Shaping a nanobody against ribosomal protein uL23

The starting design is a 125-residue nanobody set against large ribosomal subunit protein uL23 from Buchnera aphidicola. All structures and effects of mutations here come from computer modelling, and none is measured.

Target sequence: MISEERLLKILLSPHVSEKTSISMEKFNTVVLKVLNNATKYEIKYAVKKIFDVDVDSIKTLKVKGKKKRQSNRIIQRSHWKKAYIKVKKGCNLDFIGNTE

Starting nanobody, numbered sequentially along the chain: QVQLVESGGGSVQAGGSLRLSCAASGQMEDIYGYGWFRQAPGKEREGVAALYLNLRYKYYADSVKGRFTVSLDNAKNTVYLQMNSLKPEDTALYYCAALGEDDDDDDDDDHNTYWGQGTQVTVSA

A model of the two together, with the target as the first chain:
């Protein structure tokens, strides 16, 4: 059973580019940054729970964290996962951030 | 490091209202959201509400929809939970959490979650 604490932490931010804007418009697909260790099942469940939408399919891609200098050492930023989330017809997430 | 100081808890009669406050301070550049959680005695901690900064979205558990409202005062870095029409089953210790993306290589917590100490809400019949 996935804890509610974990479910609320899975979705980090939208991933916005010209390519992702085309995907949202033409293919009912939103692209999100999610936790690196999130499974497709967990991502699907979180999207259904948080946004109350039906999910058709999910594709994921791991993205390597950037290295940065901190004091006298180089550190590795946390890896993250890009999720391509196709929602069912009639469900639309291009209103993310338009709440209340 | 992010510090959270909760306030606003107390005792009220059913049907009453309370507003919880969560003042955040510290290095908040990697915070992507805030959450309110609650834990009743003998139960697991559950999510009550969340405010996602980057997604620009507010989430509410079904048990509190229409009664609770989460908001953020950016000038004060303070997250609020307005609780209306309170019921005895809302009685719990309420926690504020800050949801952070962490970029350090210290492996003690992936994607840091910062917790307050909790504030008690008691709703009598």
């Amino acid at each position: 059973m996935i804890s509610e604490e974990r479910l609320l932490k899975i979705l980090l931010s939208p991933h916005v580019s010209e390519k992702t804007s085309i995907s949202m418009e033409k293919f009912n697909t939103v692209v999100l940054k999610v936790l690196n260790n999130a499974t497709k099942y967990e991502i699907k469940y979180a999207v259904k729970k948080i946004f109350d939408v039906d999910v058709d399919s999910i594709k994921t891609l791991k993205v390597k964290g950037k290295k940065k200098r901190q004091s006298n050492r180089i550190i590795q930023r946390s890896h993250w996962k890009k999720a391509y989330i196709k929602v069912k017809k009639g469900c639309n997430l291009d209103f993310i951030g338009n709440t209340e | 490091q992010v510090q959270l100081v909760e306030s606003g808890g107390g005792s009220v009669q059913a049907g009453g209202s309370l507003r919880l406050s969560c003042a955040a301070s510290g290095q908040m550049e990697d915070i992507y959201g805030y959450g309110w959680f609650r834990q009743a005695p003998g139960k697991e901690r559950e999510g009550v509400a969340a405010l996602y900064l980057n997604l620009r979205y507010k989430y509410y558990a079904d048990s509190v929809k229409g009664r609770f409202t989460v908001s953020l005062d950016n000038a004060k870095n303070t997250v609020y939970l307005q609780m209306n029409s309170l019921k005895p089953e809302d009685t719990a210790l309420y926690y504020c959490a800050a949801l952070g993306e962490d970029d350090d290589d210290d492996d003690d917590d992936d994607h840091n979650t910062y917790w307050g100490q909790g504030t008690q809400v008691t709703v009598s019949a």

The binder's framework residues Phe37 and Trp115 rest on the target's N-terminal helix, around Glu5. In CDR1, Tyr32 touches target Leu12. In CDR2, Tyr52, Tyr57 and Tyr59 gather around target Ile50, while Leu55 meets target Leu11, Ser13 and Pro14. The acidic CDR3 reaches toward target Lys68, Arg77 and Ser78. Each variant is made from the best design so far, called the parent, and every mutation is in the binder.

Do Asp103 to Glu and Asp105 to Lys hurt or help binding? Neither, by prediction, so the parent stays. Asp103 forms salt bridges with target Lys68 and Arg77, whereas the longer Glu finds no steady partner. Position 105 only grazes the target either way. These salt bridges therefore seem dispensable.

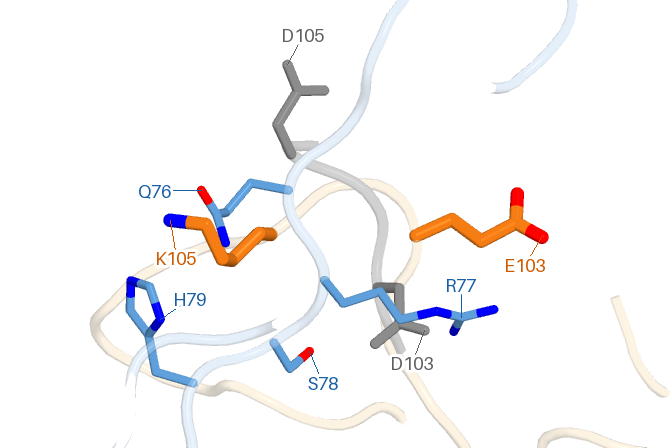
Asp103 to Glu and Asp105 to Lys near target Gln76, Arg77 and Ser78, with the old binder laid onto the new pose, old side chains gray, new ones orange and target residues blue. Throughout, dashed lines are the polar contacts of just the one model drawn; some don't hold up in repeat predictions, and the text doesn't count them.

Do Tyr52 to Phe, Asn54 to Leu, Leu55 to Ala and Tyr59 to Ser leave binding better or worse? Far worse, in the model, which cannot place this variant reliably. In the parent, Tyr52 hydrogen-bonds to the backbone of target Leu8, and Tyr59 to target Lys49. Phe lacks the hydroxyl, while Ala and Ser give up much nonpolar surface, so several CDR2 supports probably go at once.

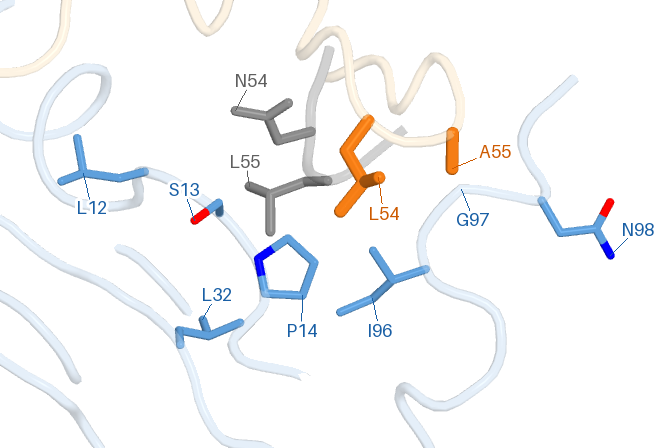
Leu55 to Ala and Asn54 to Leu, laid onto the parent's pose, near target Leu12, Ser13 and Pro14.

Suppose Tyr32 becomes Leu and Tyr57 becomes Phe: what happens to binding? It is predicted to weaken greatly, leaving no dependable pose. These tyrosines hydrogen-bond to the target backbone at Lys9 and Ile50, respectively. Neither replacement side chain can do so, though either mutation could be responsible.

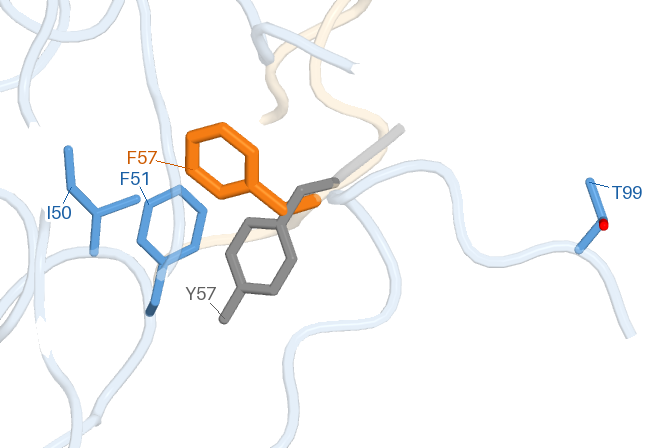
Tyr57 to Phe beside target Ile50 and Phe51.

Do Tyr32 to Phe, Leu99 to Asn, Asp102 to Tyr and Thr113 to Asp weaken or strengthen the grip? They weaken the modelled grip. Phe32 still touches target Leu12 but loses the bond to target Lys9, and Asp113 loses threonine's bond to that same lysine. New contacts, including Asn99 bonding to the Lys9 backbone and Tyr102 leaning on target Ser78, apparently do not compensate.

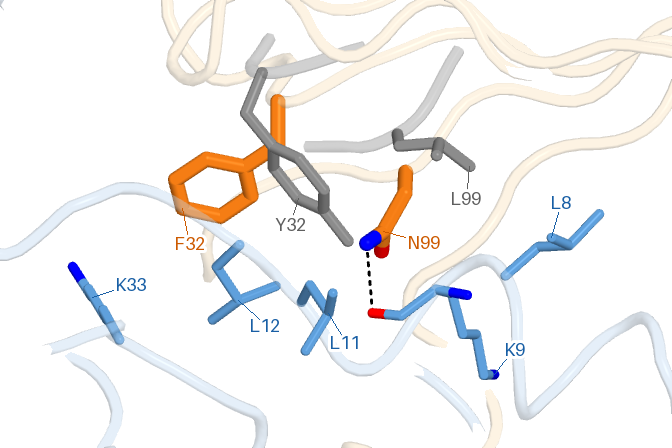
Tyr32 to Phe and Leu99 to Asn near target Leu8, Lys9 and Leu12.

Is binding lower or higher after Tyr59 to Asn and Leu99 to Trp? Predicted binding is much lower, and the pose becomes uncertain. Asn is probably too small to cover target Leu8, Lys49 and Ile50 as Tyr59 does. Trp may also crowd a spot where Leu99 only brushes target Leu8 and Lys9.

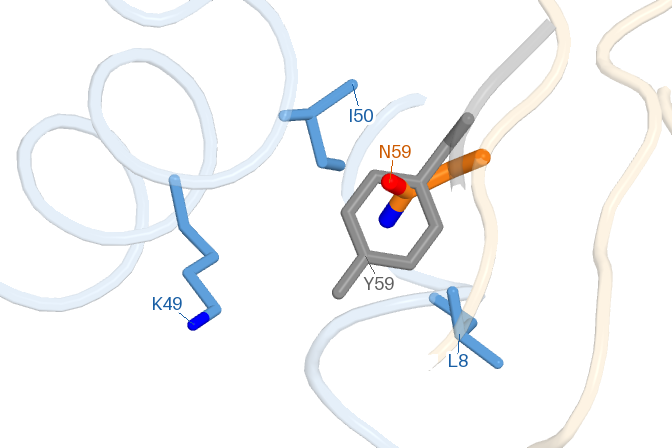
Tyr59 to Asn near target Leu8, Lys49 and Ile50.

Is the variant with Leu55 to His, Lys58 to Tyr, Asp103 to Glu and Asp105 to Ser predicted to improve on the parent? No, it is a large step backward, with no trustworthy placement. Glu103 was tolerated earlier, and Lys58 and Asp105 have little or no target contact. Suspicion falls on His55, a polar ring facing target Leu11 and Pro14.

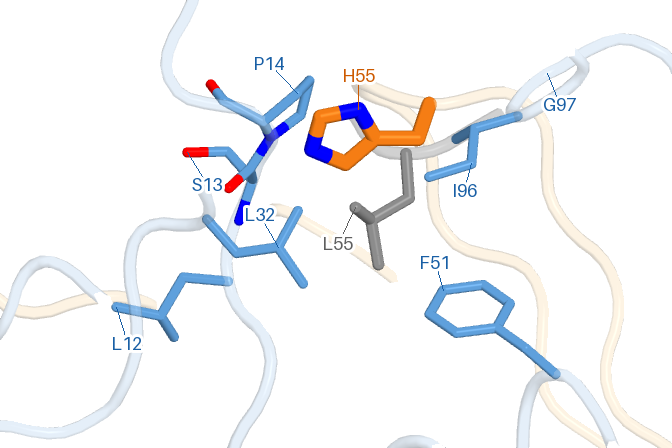
Leu55 to His, laid onto the parent's pose, near target Leu12, Pro14 and Phe51.

Do Leu55 to Phe, Tyr59 to Arg, Leu99 to Tyr and Asp104 to Asn hurt or help? They hurt predicted binding badly, and no clear pose emerges. Arg59 would put a positive charge beside target Lys49, where tyrosine offered a hydrogen bond, but the four effects cannot be separated.

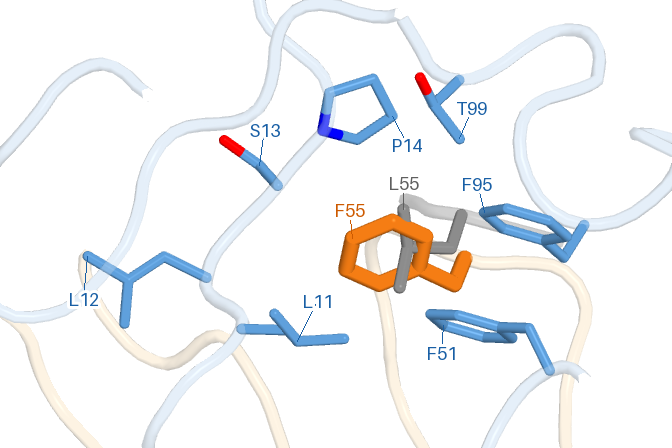
Leu55 to Phe near target Leu11, Pro14, Phe51 and Phe95.

Is binding better or worse with Leu55 to Phe, Lys58 to Ala, Asp105 to Pro and His111 to Ile? Better, by prediction, and this variant becomes the parent. Phe55 keeps leucine's contacts and also reaches target Leu12, Leu32, Phe51 and Phe95, a hydrophobic pocket suited to an aromatic ring. Ile111 adds target Leu12 to the Leu35 contact that histidine had. Pro105 makes a backbone hydrogen bond to target Arg73, while Ala58 stays out of contact.

The pose shifts, and binder Tyr32 trades its bond to target Lys9 for one to Lys33. Better hydrophobic burial is a plausible cause, though no mutation is isolated. The previous variant's setback evidently was not due to Phe55 alone.

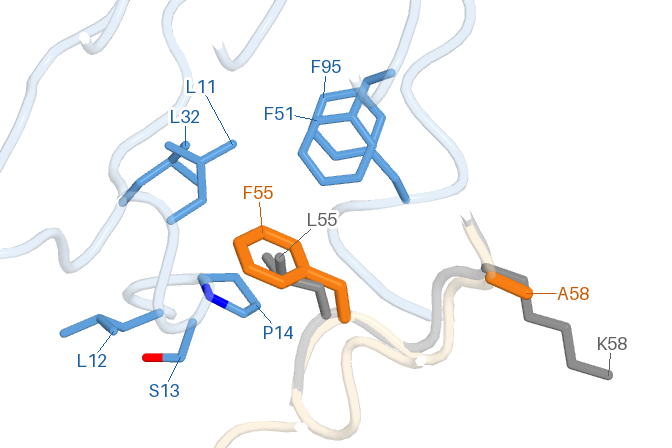
Leu55 to Phe and Lys58 to Ala, with target Leu12, Leu32, Phe51 and Phe95.

What happens if Asn54 becomes Val, Phe55 becomes Gln, Asp106 becomes Glu and Asp109 becomes His? Binding is expected to fall sharply, and the model finds no convincing arrangement. The likeliest reason is that Gln puts a polar amide in the greasy pocket that Phe55 fills. Val54 also alters the contact with target Ser13 next door.

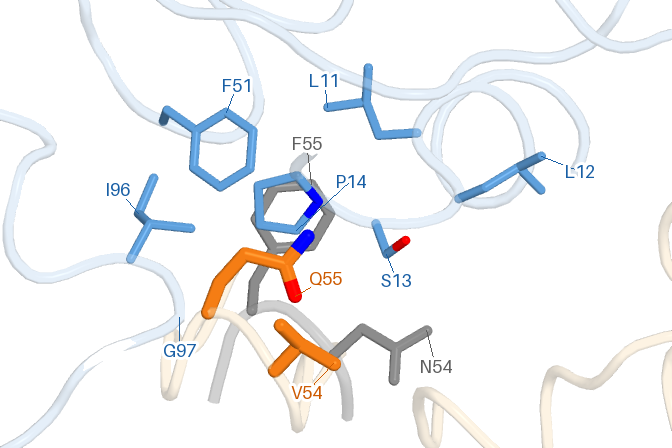
Phe55 to Gln and Asn54 to Val near target Leu11, Ser13 and Phe51.

Do Phe55 to Thr, Tyr59 to Arg, Asp103 to Ser and Thr113 to Ser weaken or strengthen the hold? They greatly weaken the predicted hold, leaving the pose unresolved. Thr is probably too short to reach target Leu32, Phe51 and Phe95, and Arg59 again risks repelling target Lys49.

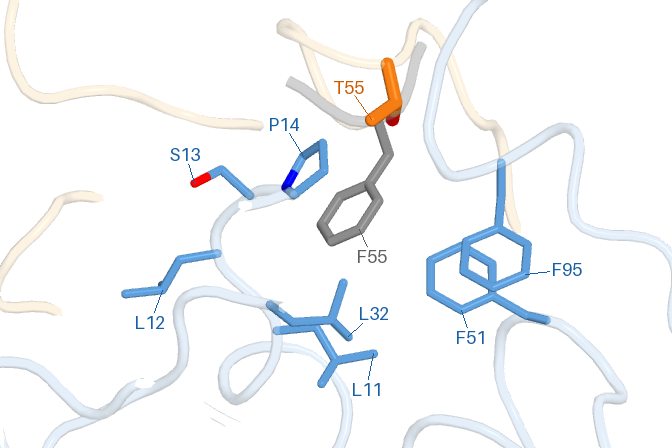
Phe55 to Thr, laid onto the parent's pose, near target Leu32, Phe51 and Phe95.

Is binding lower or higher after Tyr57 to Leu, Asp103 to Val, Asp109 to Trp and Thr113 to Gln? Lower, as computed. Leu57 still touches target Phe51, but loses Phe95 and the bond to the Ile50 backbone. Val103 gives up the salt bridges, and Gln113 the bond to target Lys9. Trp109 lies against target Lys68 and Arg77, yet this extra contact seems not to offset the losses.

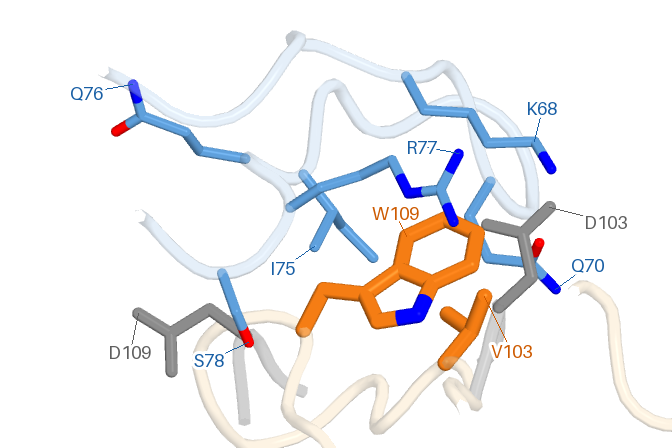
Asp109 to Trp and Asp103 to Val near target Lys68, Arg77 and Ser78.

Are Tyr57 to His and Pro105 to Tyr predicted to be an improvement? No, a step backward. His57 keeps the bond to the backbone of target Ile50, but its smaller ring no longer reaches Phe95. Tyr105 swaps the bond to target Arg73 for contact with Ile75. Either loss may matter, despite backbone bonds gained elsewhere.

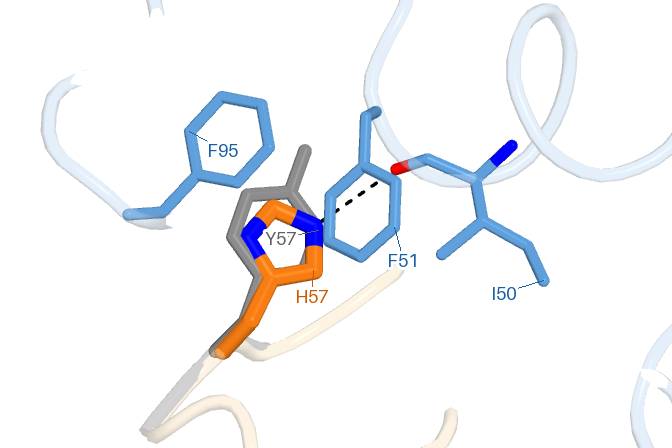
Tyr57 to His beside target Ile50, Phe51 and Phe95.

Do Asp30 to Gln, Asn54 to Gln, Asp108 to Asn and Asp109 to Lys hurt or help? Neither: modelled binding is about equal, and the parent stays. Gln54 still touches target Ser13, and Lys109 keeps a backbone bond to target Ser78, which needs no particular side chain. Binder positions 30 and 103 both lose salt bridges to target Arg77, again suggesting that these add little.

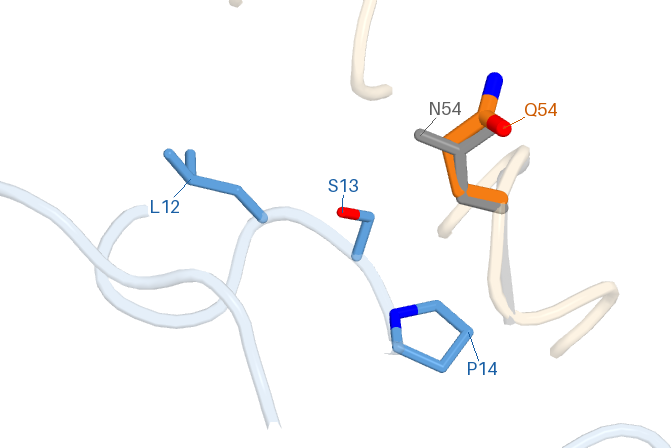
Asn54 to Gln beside target Leu12, Ser13 and Pro14.

Do Tyr32 to Asn, Tyr52 to His, Phe55 to Tyr and Pro105 to Ser leave binding better or worse? Far worse, by prediction, with no reliable docking. The smaller Asn32 and His52 may fall short of target Lys33 and Leu8, respectively, and Tyr55 would bring a hydroxyl into a nonpolar pocket.

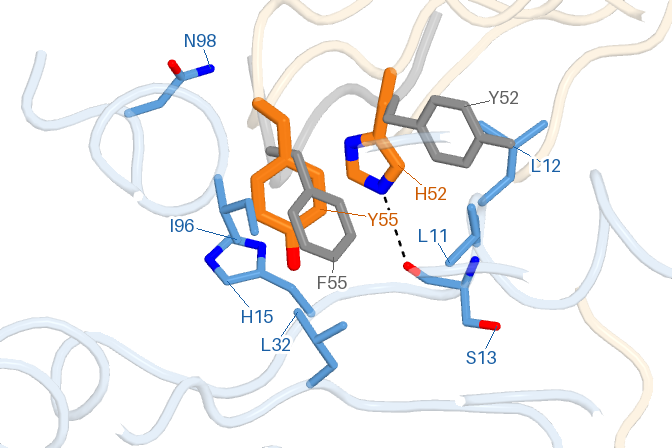
Phe55 to Tyr and Tyr52 to His near target Leu11, Leu12 and Leu32.

Suppose Leu99 becomes Ile and Ile111 becomes Leu: what happens to binding? It is predicted to improve, and this variant becomes the parent. Ile99 touches target Leu8 as well as Lys9. Leu111 stays against target Leu12 and Leu35, while its backbone bond moves from Ser78 to Lys9. Binder Tyr52 now bonds to the backbone of target Leu7 and touches Leu11, although binder Tyr59 loses its Leu8 contact and Lys49 bond. Both swaps change only branching, so a closer fit is the likely explanation.

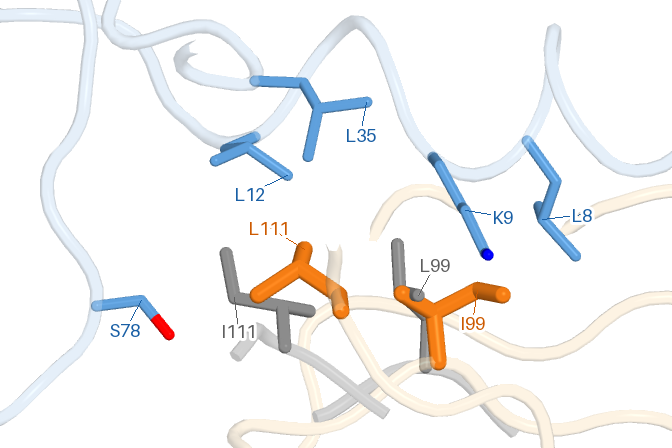
Ile111 to Leu and Leu99 to Ile near target Leu8, Lys9, Leu12 and Leu35.

Do Tyr52 to Glu and Phe55 to Trp weaken or strengthen the grip? They weaken it severely in the model, which settles on no firm pose. Glu would place a charge among target Leu8, Leu11 and Ile50, and Trp may be too large for the pocket.

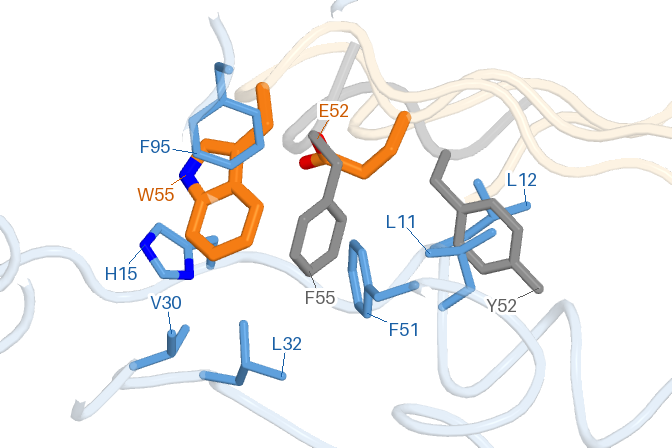
Phe55 to Trp and Tyr52 to Glu near target Leu11, Leu32 and Phe51.

Is binding lower or higher after Tyr57 to His and Leu111 to Ile? Predicted binding is lower. His57 keeps its backbone bond to target Ile50 but no longer nestles against that residue. Ile111 retains target Leu12 and Leu35 but loses the bond to Lys9. Each mutation echoes an earlier, lower-ranked design, so both may contribute.

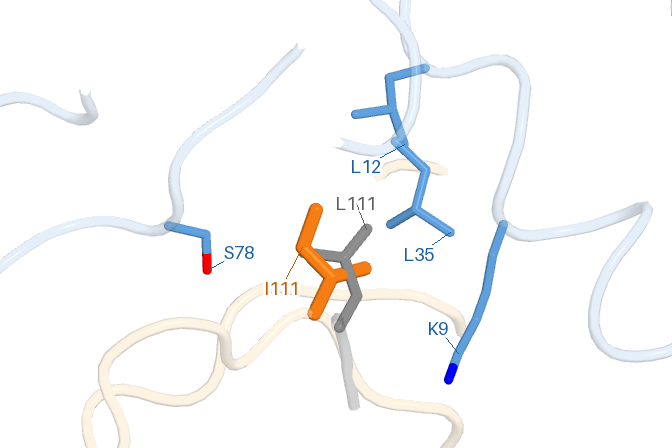
Leu111 to Ile near target Lys9, Leu12, Leu35 and Ser78.

The best design overall carries Leu55 to Phe, Lys58 to Ala, Leu99 to Ile, Asp105 to Pro and His111 to Leu. Its predicted binding is far better than the start's, with moderate confidence in the interface.

Its sequence: QVQLVESGGGSVQAGGSLRLSCAASGQMEDIYGYGWFRQAPGKEREGVAALYLNFRYAYYADSVKGRFTVSLDNAKNTVYLQMNSLKPEDTALYYCAAIGEDDDPDDDDDLNTYWGQGTQVTVSA

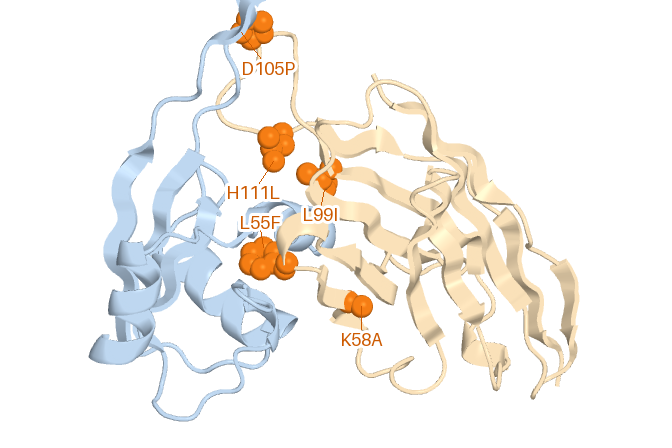
The final complex, with the target pale blue, the binder pale orange and side chains that differ from the start as orange spheres.

What does this target want from a binder? The predictions favor close-fitting hydrophobic side chains: Phe55 in the pocket lined by target Leu11, Leu32, Phe51 and Phe95, Ile99 against target Leu8 and Lys9, and Leu111 against target Leu12 and Leu35. They also favor tyrosines at binder positions 32, 52 and 57, which combine ring contact with hydrogen bonds, and at 59, beside target Ile50. Binder Phe37 and Trp115 remain on the N-terminal helix, though neither was varied.

The predictions argue against replacing those tyrosines, putting small, polar or oversized residues at 55, or adding a large ring at 99, although each of these changes came with others. Salt bridges to target Arg77 appear to matter much less than fit against the hydrophobic face.